A glutamine on a helix of bacterial acylphosphatase lay amid the site studied here, flanked by polar helix residues, with hydrophobic side chains, neighbouring strands and the N-terminus nearby. The binder was a nanobody. All structures and binding effects below were model predictions, and experiments might show otherwise.

Target sequence: MTIRVNLVIRGHVQGVFYRASACDQARKLNISGYVRNLADGSVNAVAEGKSKDIQHFINWCKIGPENANVKEVSVTSEPVTNLKTGFQIIS

Starting nanobody: QVQLVESGGGLVQPGRSLRLSCAASGYTSGFILMAWYRQAPGKQRELVASIIIDTVKTYADSVKGRFTISRDNGKNTVYLQMNSLKPEDTAVYYCNVDDDDYWGQGTQVTVSS

Backbone model:
């Protein structure tokens, strides 16, 4: 089943290559969507893919790259687009 | 390894209700996709209902308006409230999480006069 989720990642997550690392993970999992920095210091990601791959992506997001300190990942559901857009860093 | 324990099945007359429960555990503290499937003798297992997180619900056409899927917030327990049961609802009911390949033993629901 294809699902789409919105993630807000909080902690020490900006300036640690979080977005680039998330992009690499999403591409390995064939996930469409995007990742961006938010003004409050958090990272926002939107991910669409197979439910098992989305679970793997969320599990990675809770850890992040080596220099990140992830304190919280908030997950909400969104309507699927069924568009294969790849995964991109946006502003 | 995922573990799934279905319960709440039984023998009931048409028009009655049952509530199924499934306790899930495994590699995560919170599964994203939880679902109920059913399999009648000689038929393929079919999706009955699914829930994403605790909000987005889907139902097979044959059960819309009669069945309700729900889950406890922050827990890996999913429920199926089955109202207005019909003989064609007779099946073994299975829960599933994150489209995983593991299946429990299920719980038998029999609707008969």

Numbering ran sequentially along each chain, not by an antibody scheme; residues belong to the binder unless marked as the target's. The glutamine was target Q55.

Trial 1 made L33V in CDR1, where leucine rested against target M1 and S51. The mutation was expected to hurt, and the starting design remained the baseline. No reliable pose emerged, perhaps because valine was too short to reach those partners.

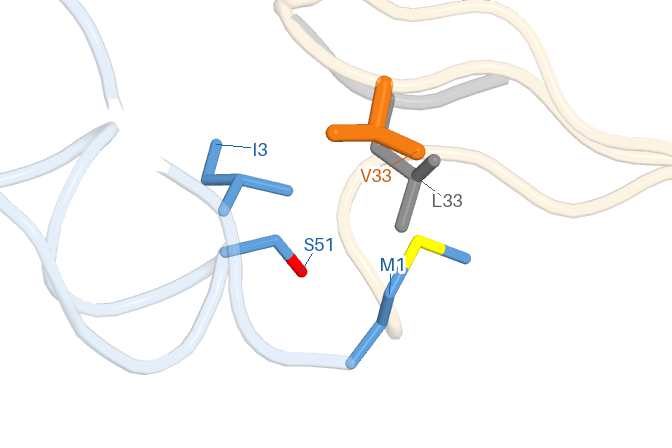
L33V beside target M1, I3 and S51, with the old side chain gray, the new one orange and target residues blue. Only one of the repeated predictions is pictured each time, with dashes for its possible hydrogen bonds; only those that persist from model to model count as bonds in the text.

Trial 2 made D98N in CDR3, where aspartate touched target Q55. This was expected to help greatly and became the baseline. N98 lay against target S51, K52 and Q55, with a hydrogen bond to Q55 and a backbone hydrogen bond to S51. An amide donates as well as accepts hydrogen bonds, which probably suited the glutamine better than a carboxylate did.

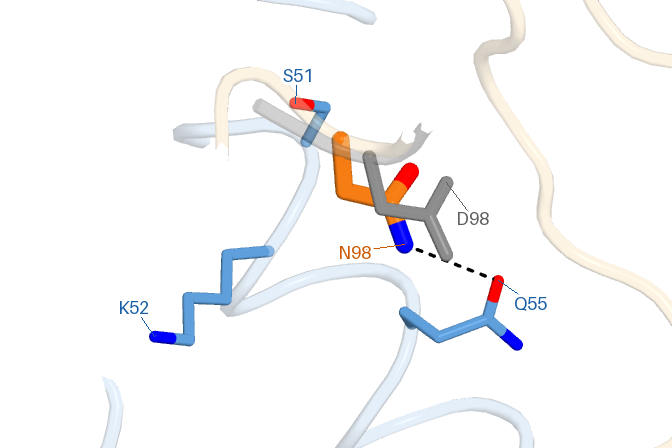
D98N with target S51, K52 and Q55.

Trial 3 combined S29L and G30Y in CDR1 with I53D in CDR2. S29 had grazed target K62, G30 made a backbone hydrogen bond to target Q55, and I53 covered target strand residues V75, T76 and S77. The set was expected to hurt badly and was dropped. The binder could not be placed confidently; charge against the strand or bulk beside the helix may have interfered.

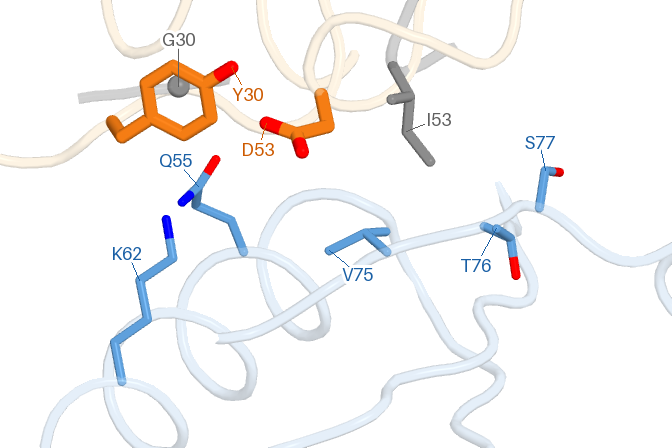
I53D and G30Y with target Q55, K62 and V75 to S77.

Trial 4 brought T28L, I32Y, I53Y and V56H. In CDR1, T28 had hydrogen-bonded to target Q55 and N59, while I32 met target I3, Q55 and I58. I53 lay along the strand, and V56 brushed target S77. Expected to hurt severely, these mutations were discarded. No dependable pose remained, possibly because the tyrosines crowded surfaces that had fitted isoleucine.

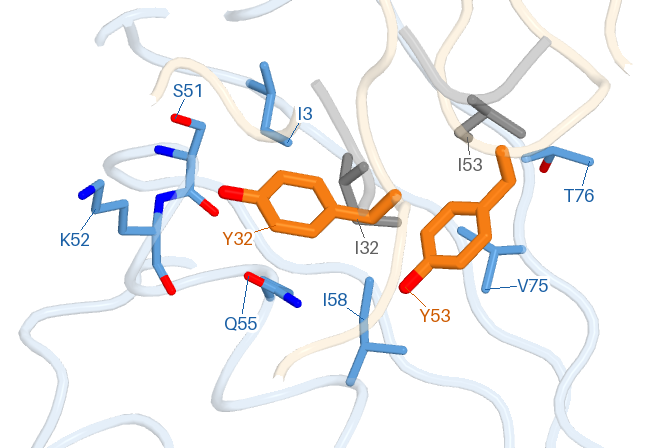
I32Y and I53Y with target I3, Q55, I58, V75 and T76.

Trial 5 made Y27L, L33M and I53M. Y27 had touched target Q55 and H56, L33 target M1 and S51, and I53 the strand. The combination was expected to hurt greatly, so the baseline stood. With the pose uncertain, no contacts could explain the result.

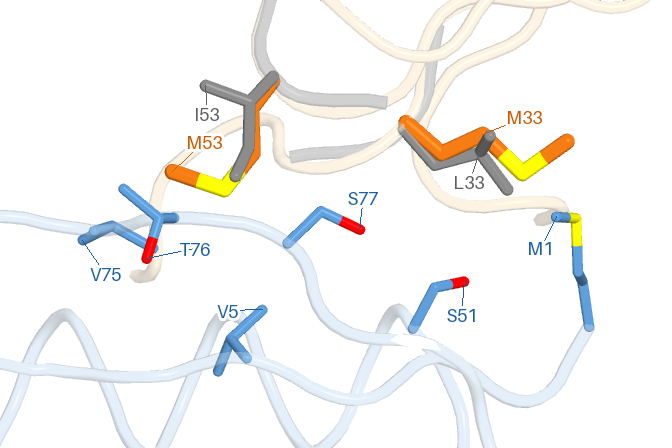
I53M and L33M laid onto the earlier pose, with target M1, S51 and V75 to S77.

Trial 6 combined S29F, G30T, F31P and V56T. S29, F31 and V56 had only skimmed target K62, Q55 and S77 respectively, while G30 held its backbone bond. Together they were expected to help and were carried forward. F29 lay against target Q55 and N59, T30 kept the backbone bond, P31 stayed marginal, and T56 hydrogen-bonded to target S77. I32 reached target V5 and I52 target S77, although Y27 lost its contacts and T28 its bond to target Q55. An aromatic face over the helix amides and a hydroxyl beside the serine plausibly outweighed those losses, but neither was isolated.

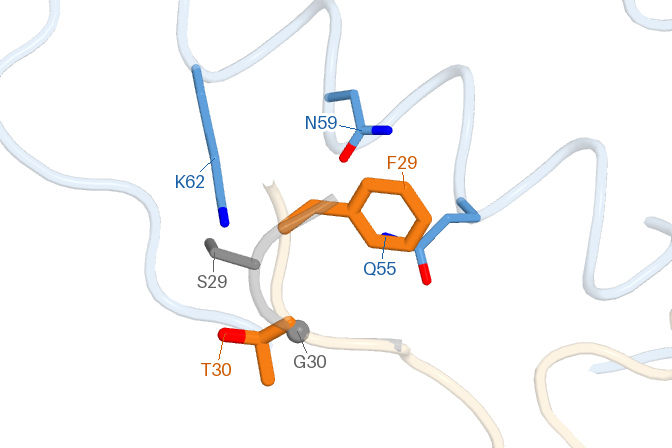
S29F and G30T with target Q55, N59 and K62.

Trial 7 made I52L in CDR2, where isoleucine contacted target I3 and S77. Little change was expected, and the baseline stayed. Leucine kept only target I3, and I32 lost target V5, suggesting that the lost contacts mattered little.

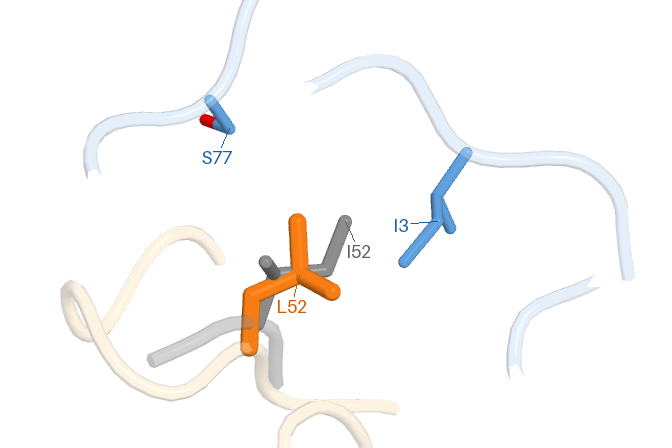
I52L with target I3 and S77.

Trial 8 made I32V. Isoleucine had nestled among target I3, V5, Q55 and I58. The mutation was expected to be about neutral and was not kept. Valine lost target V5 but retained the rest, including the backbone bond to target Q55, while N98 gained contact with target K52. The smaller branched side chain apparently covered enough of this hydrophobic patch.

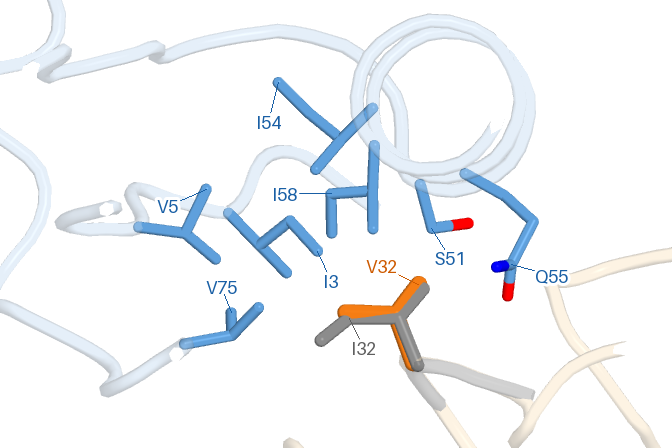
I32V with target I3, V5, Q55 and I58.

Trial 9 made I52Y, again replacing the isoleucine against target I3 and S77. It was expected to hurt greatly and was rejected. Tyrosine kept both partners, but F29 traded target Q55 for K62, I32 lost target V5, and target S51 met N98 instead of L33. The larger ring may have nudged CDR1 out of place.

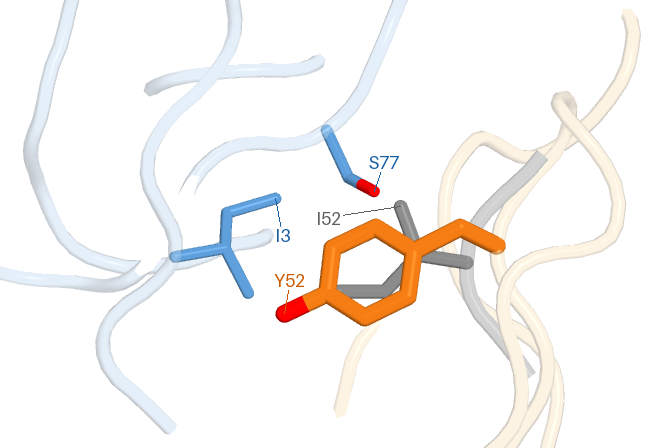
I52Y with target I3 and S77.

Trial 10 introduced F29I, D54W, N98S and D99N. F29 had covered target Q55 and N59, and D54 had no steady partner. N98 had hydrogen-bonded to target S51 and Q55, and D99 to target S51 and the M1 backbone. The group was expected to hurt badly and was dropped. It gave no trustworthy pose; disruption of the CDR3 hydrogen bonds was one possible cause.

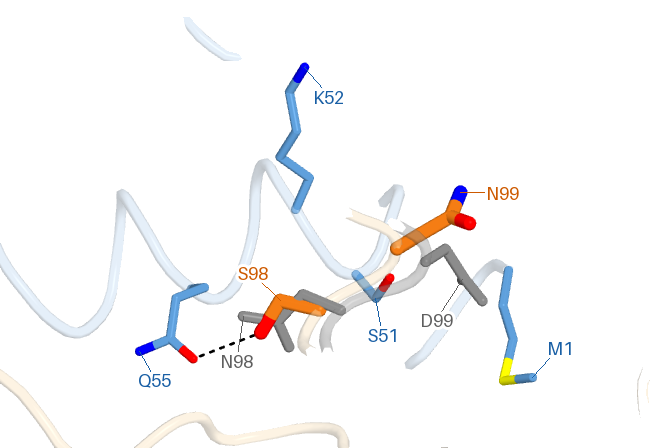
N98S and D99N with target M1, S51, K52 and Q55.

Trial 11 made F29N, I53T and D54E, where F29 met target Q55 and N59, I53 met target V75, and D54 lacked a lasting contact. These were expected to hurt, leaving the baseline unchanged. N29 hydrogen-bonded to target N59 but left Q55, T53 scarcely reached target V75, and E54 found no partner. The new bond probably failed to repay the lost packing.

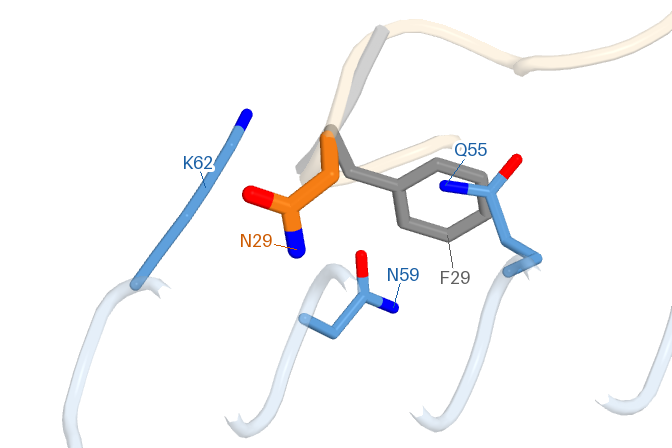
F29N with target Q55, N59 and K62.

Trial 12 combined F29V, S50K and N98G. F29 and N98 had both engaged target Q55, while S50 in CDR2 grazed target M1. Expected to hurt severely, the set was abandoned. No pose was convincing, perhaps because shrinking both side chains left the helix poorly held, though the added lysine could also have contributed.

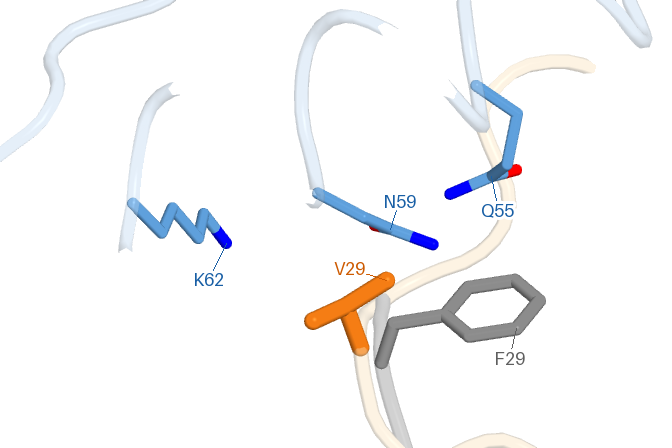
F29V with target Q55, N59 and K62.

Trial 13 made I32L, I52L, N98D and D99G. Both isoleucines had touched target I3, while N98 and D99 supplied hydrogen bonds to target M1, S51 and Q55. This was expected to hurt greatly and was not adopted. L32 exchanged target V5 for I54, and L52 kept target I3. D98 made backbone bonds with target S51 and K52 but lost the hydrogen bond to Q55, and G99 merely brushed target S51. Given trials 2 and 7, the CDR3 changes seemed likelier causes than I52L.

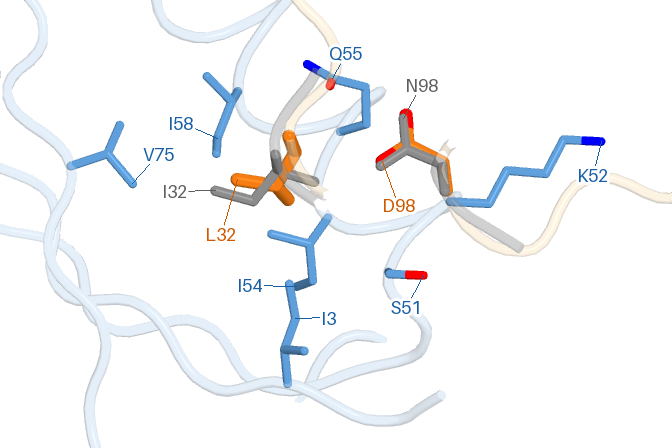
I32L and N98D with target I3, S51, K52, I54, Q55 and I58.

Trial 14 made L33K, replacing the leucine against target M1 and S51. Lysine was expected to hurt badly, so leucine stayed. The binder took a different pose, with K33 just grazing target I90. The original spot probably could not accommodate a charge.

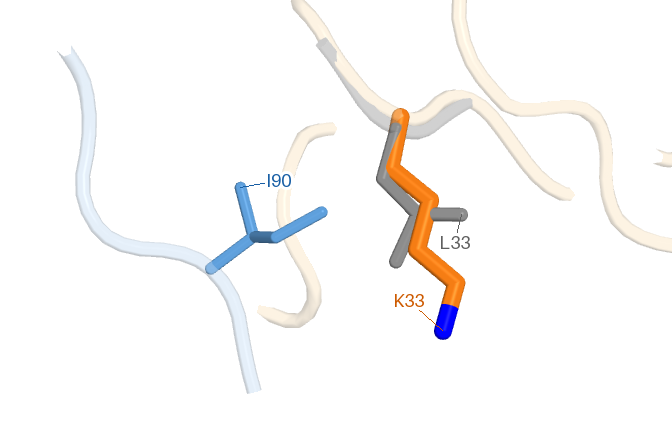
L33K with target I90, the old binder overlaid on the variant's pose.

Trial 15 made T55G at a CDR2 position without steady target contact. It was expected to help and entered the baseline. Glycine had no partner either, while I32 lost target V5 and D99 its bond to target S51. The contacts did not explain the gain; glycine may have eased the loop's turn.

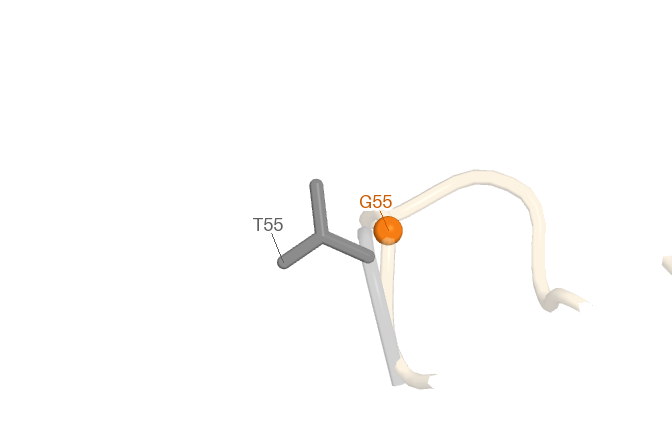
T55G, with no target residue close enough to draw.

Trial 16 combined I32V, I52L and K57A. I32 had contacted target I3, Q55 and I58, I52 target S77, and K57 in CDR2 nothing consistently. The set was expected to help and was kept. V32 added target S51, L52 moved onto target I3, and hydrogen bonds returned from T30 to target Q55 and from D99 to target S51. I32V and I52L had each been neutral earlier, so the benefit might have come from K57A, the combination or the G55 background.

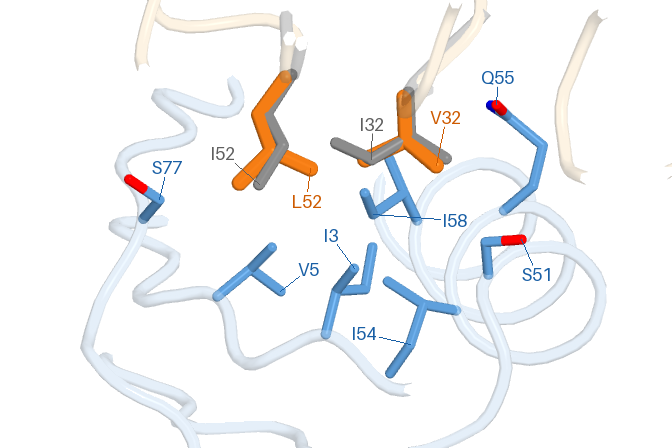
I32V and I52L with target I3, S51, Q55, I58 and S77.

Trial 17 made F29E, V32I and D54T. F29 had lain on target Q55 and N59, and V32 on the patch around target I3, while D54 by now touched target T76 and hydrogen-bonded to target S77. The mutations were expected to hurt greatly, and the baseline held. E29 formed a salt bridge with target K62 but left Q55, I32 matched valine's contacts, and T54 touched target V75 and T76 without bonding to S77. I53, N98 and D99 also lost contacts. Losing the ring and the strand hydrogen bonds probably outweighed the salt bridge.

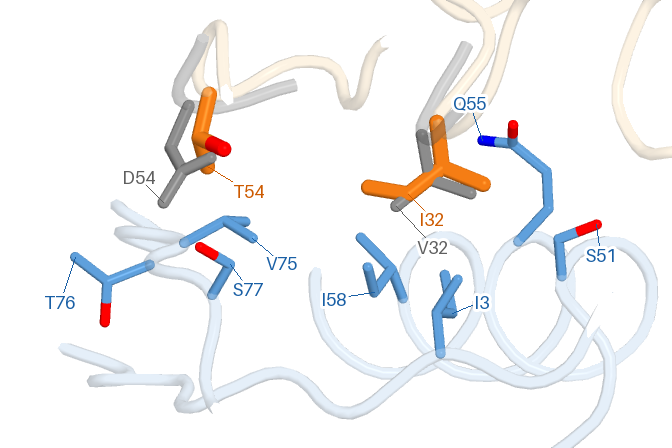
V32I and D54T with target I3, Q55, I58 and V75 to S77.

The best design came from trial 16 and was predicted to bind far better than the start. It carried S29F, G30T, F31P, I32V, I52L, T55G, V56T, K57A and D98N.

Final nanobody: QVQLVESGGGLVQPGRSLRLSCAASGYTFTPVLMAWYRQAPGKQRELVASILIDGTATYADSVKGRFTISRDNGKNTVYLQMNSLKPEDTAVYYCNVNDDDYWGQGTQVTVSS

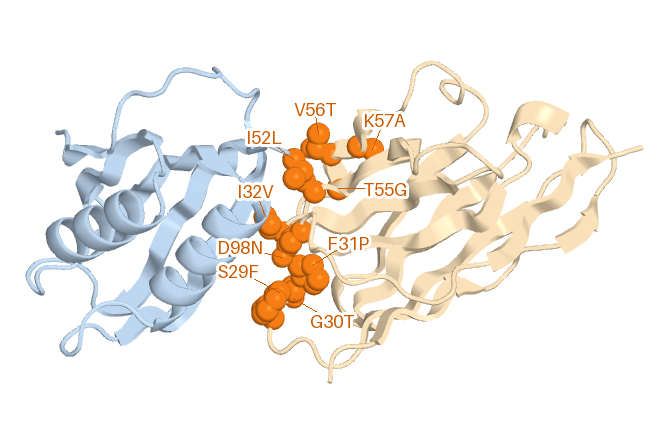
The final complex, with the target pale blue, the binder pale orange and side chains differing from the start as orange spheres.

The predictions favored surrounding target Q55 with an amide at binder position 98, backbone hydrogen bonds from 30 and 32, and a phenylalanine at 29, though that position was only ever changed alongside others. They favored aliphatic side chains nearby: valine or isoleucine at 32 and leucine or isoleucine at 52 against target I3, leucine at 33 against target M1 and S51, and probably isoleucine at 53 against target V75. Polar residues completed the modelled interface, with D54 and T56 at target S77, D99 at target M1 and S51, and D100 in a salt bridge with target K52. Glycine was preferred at 55. The predictions disfavored a shorter or positively charged residue at 33, tyrosine at 52 and aspartate at 98, and, less certainly, trading the packing at 29 and 53 for polar side chains.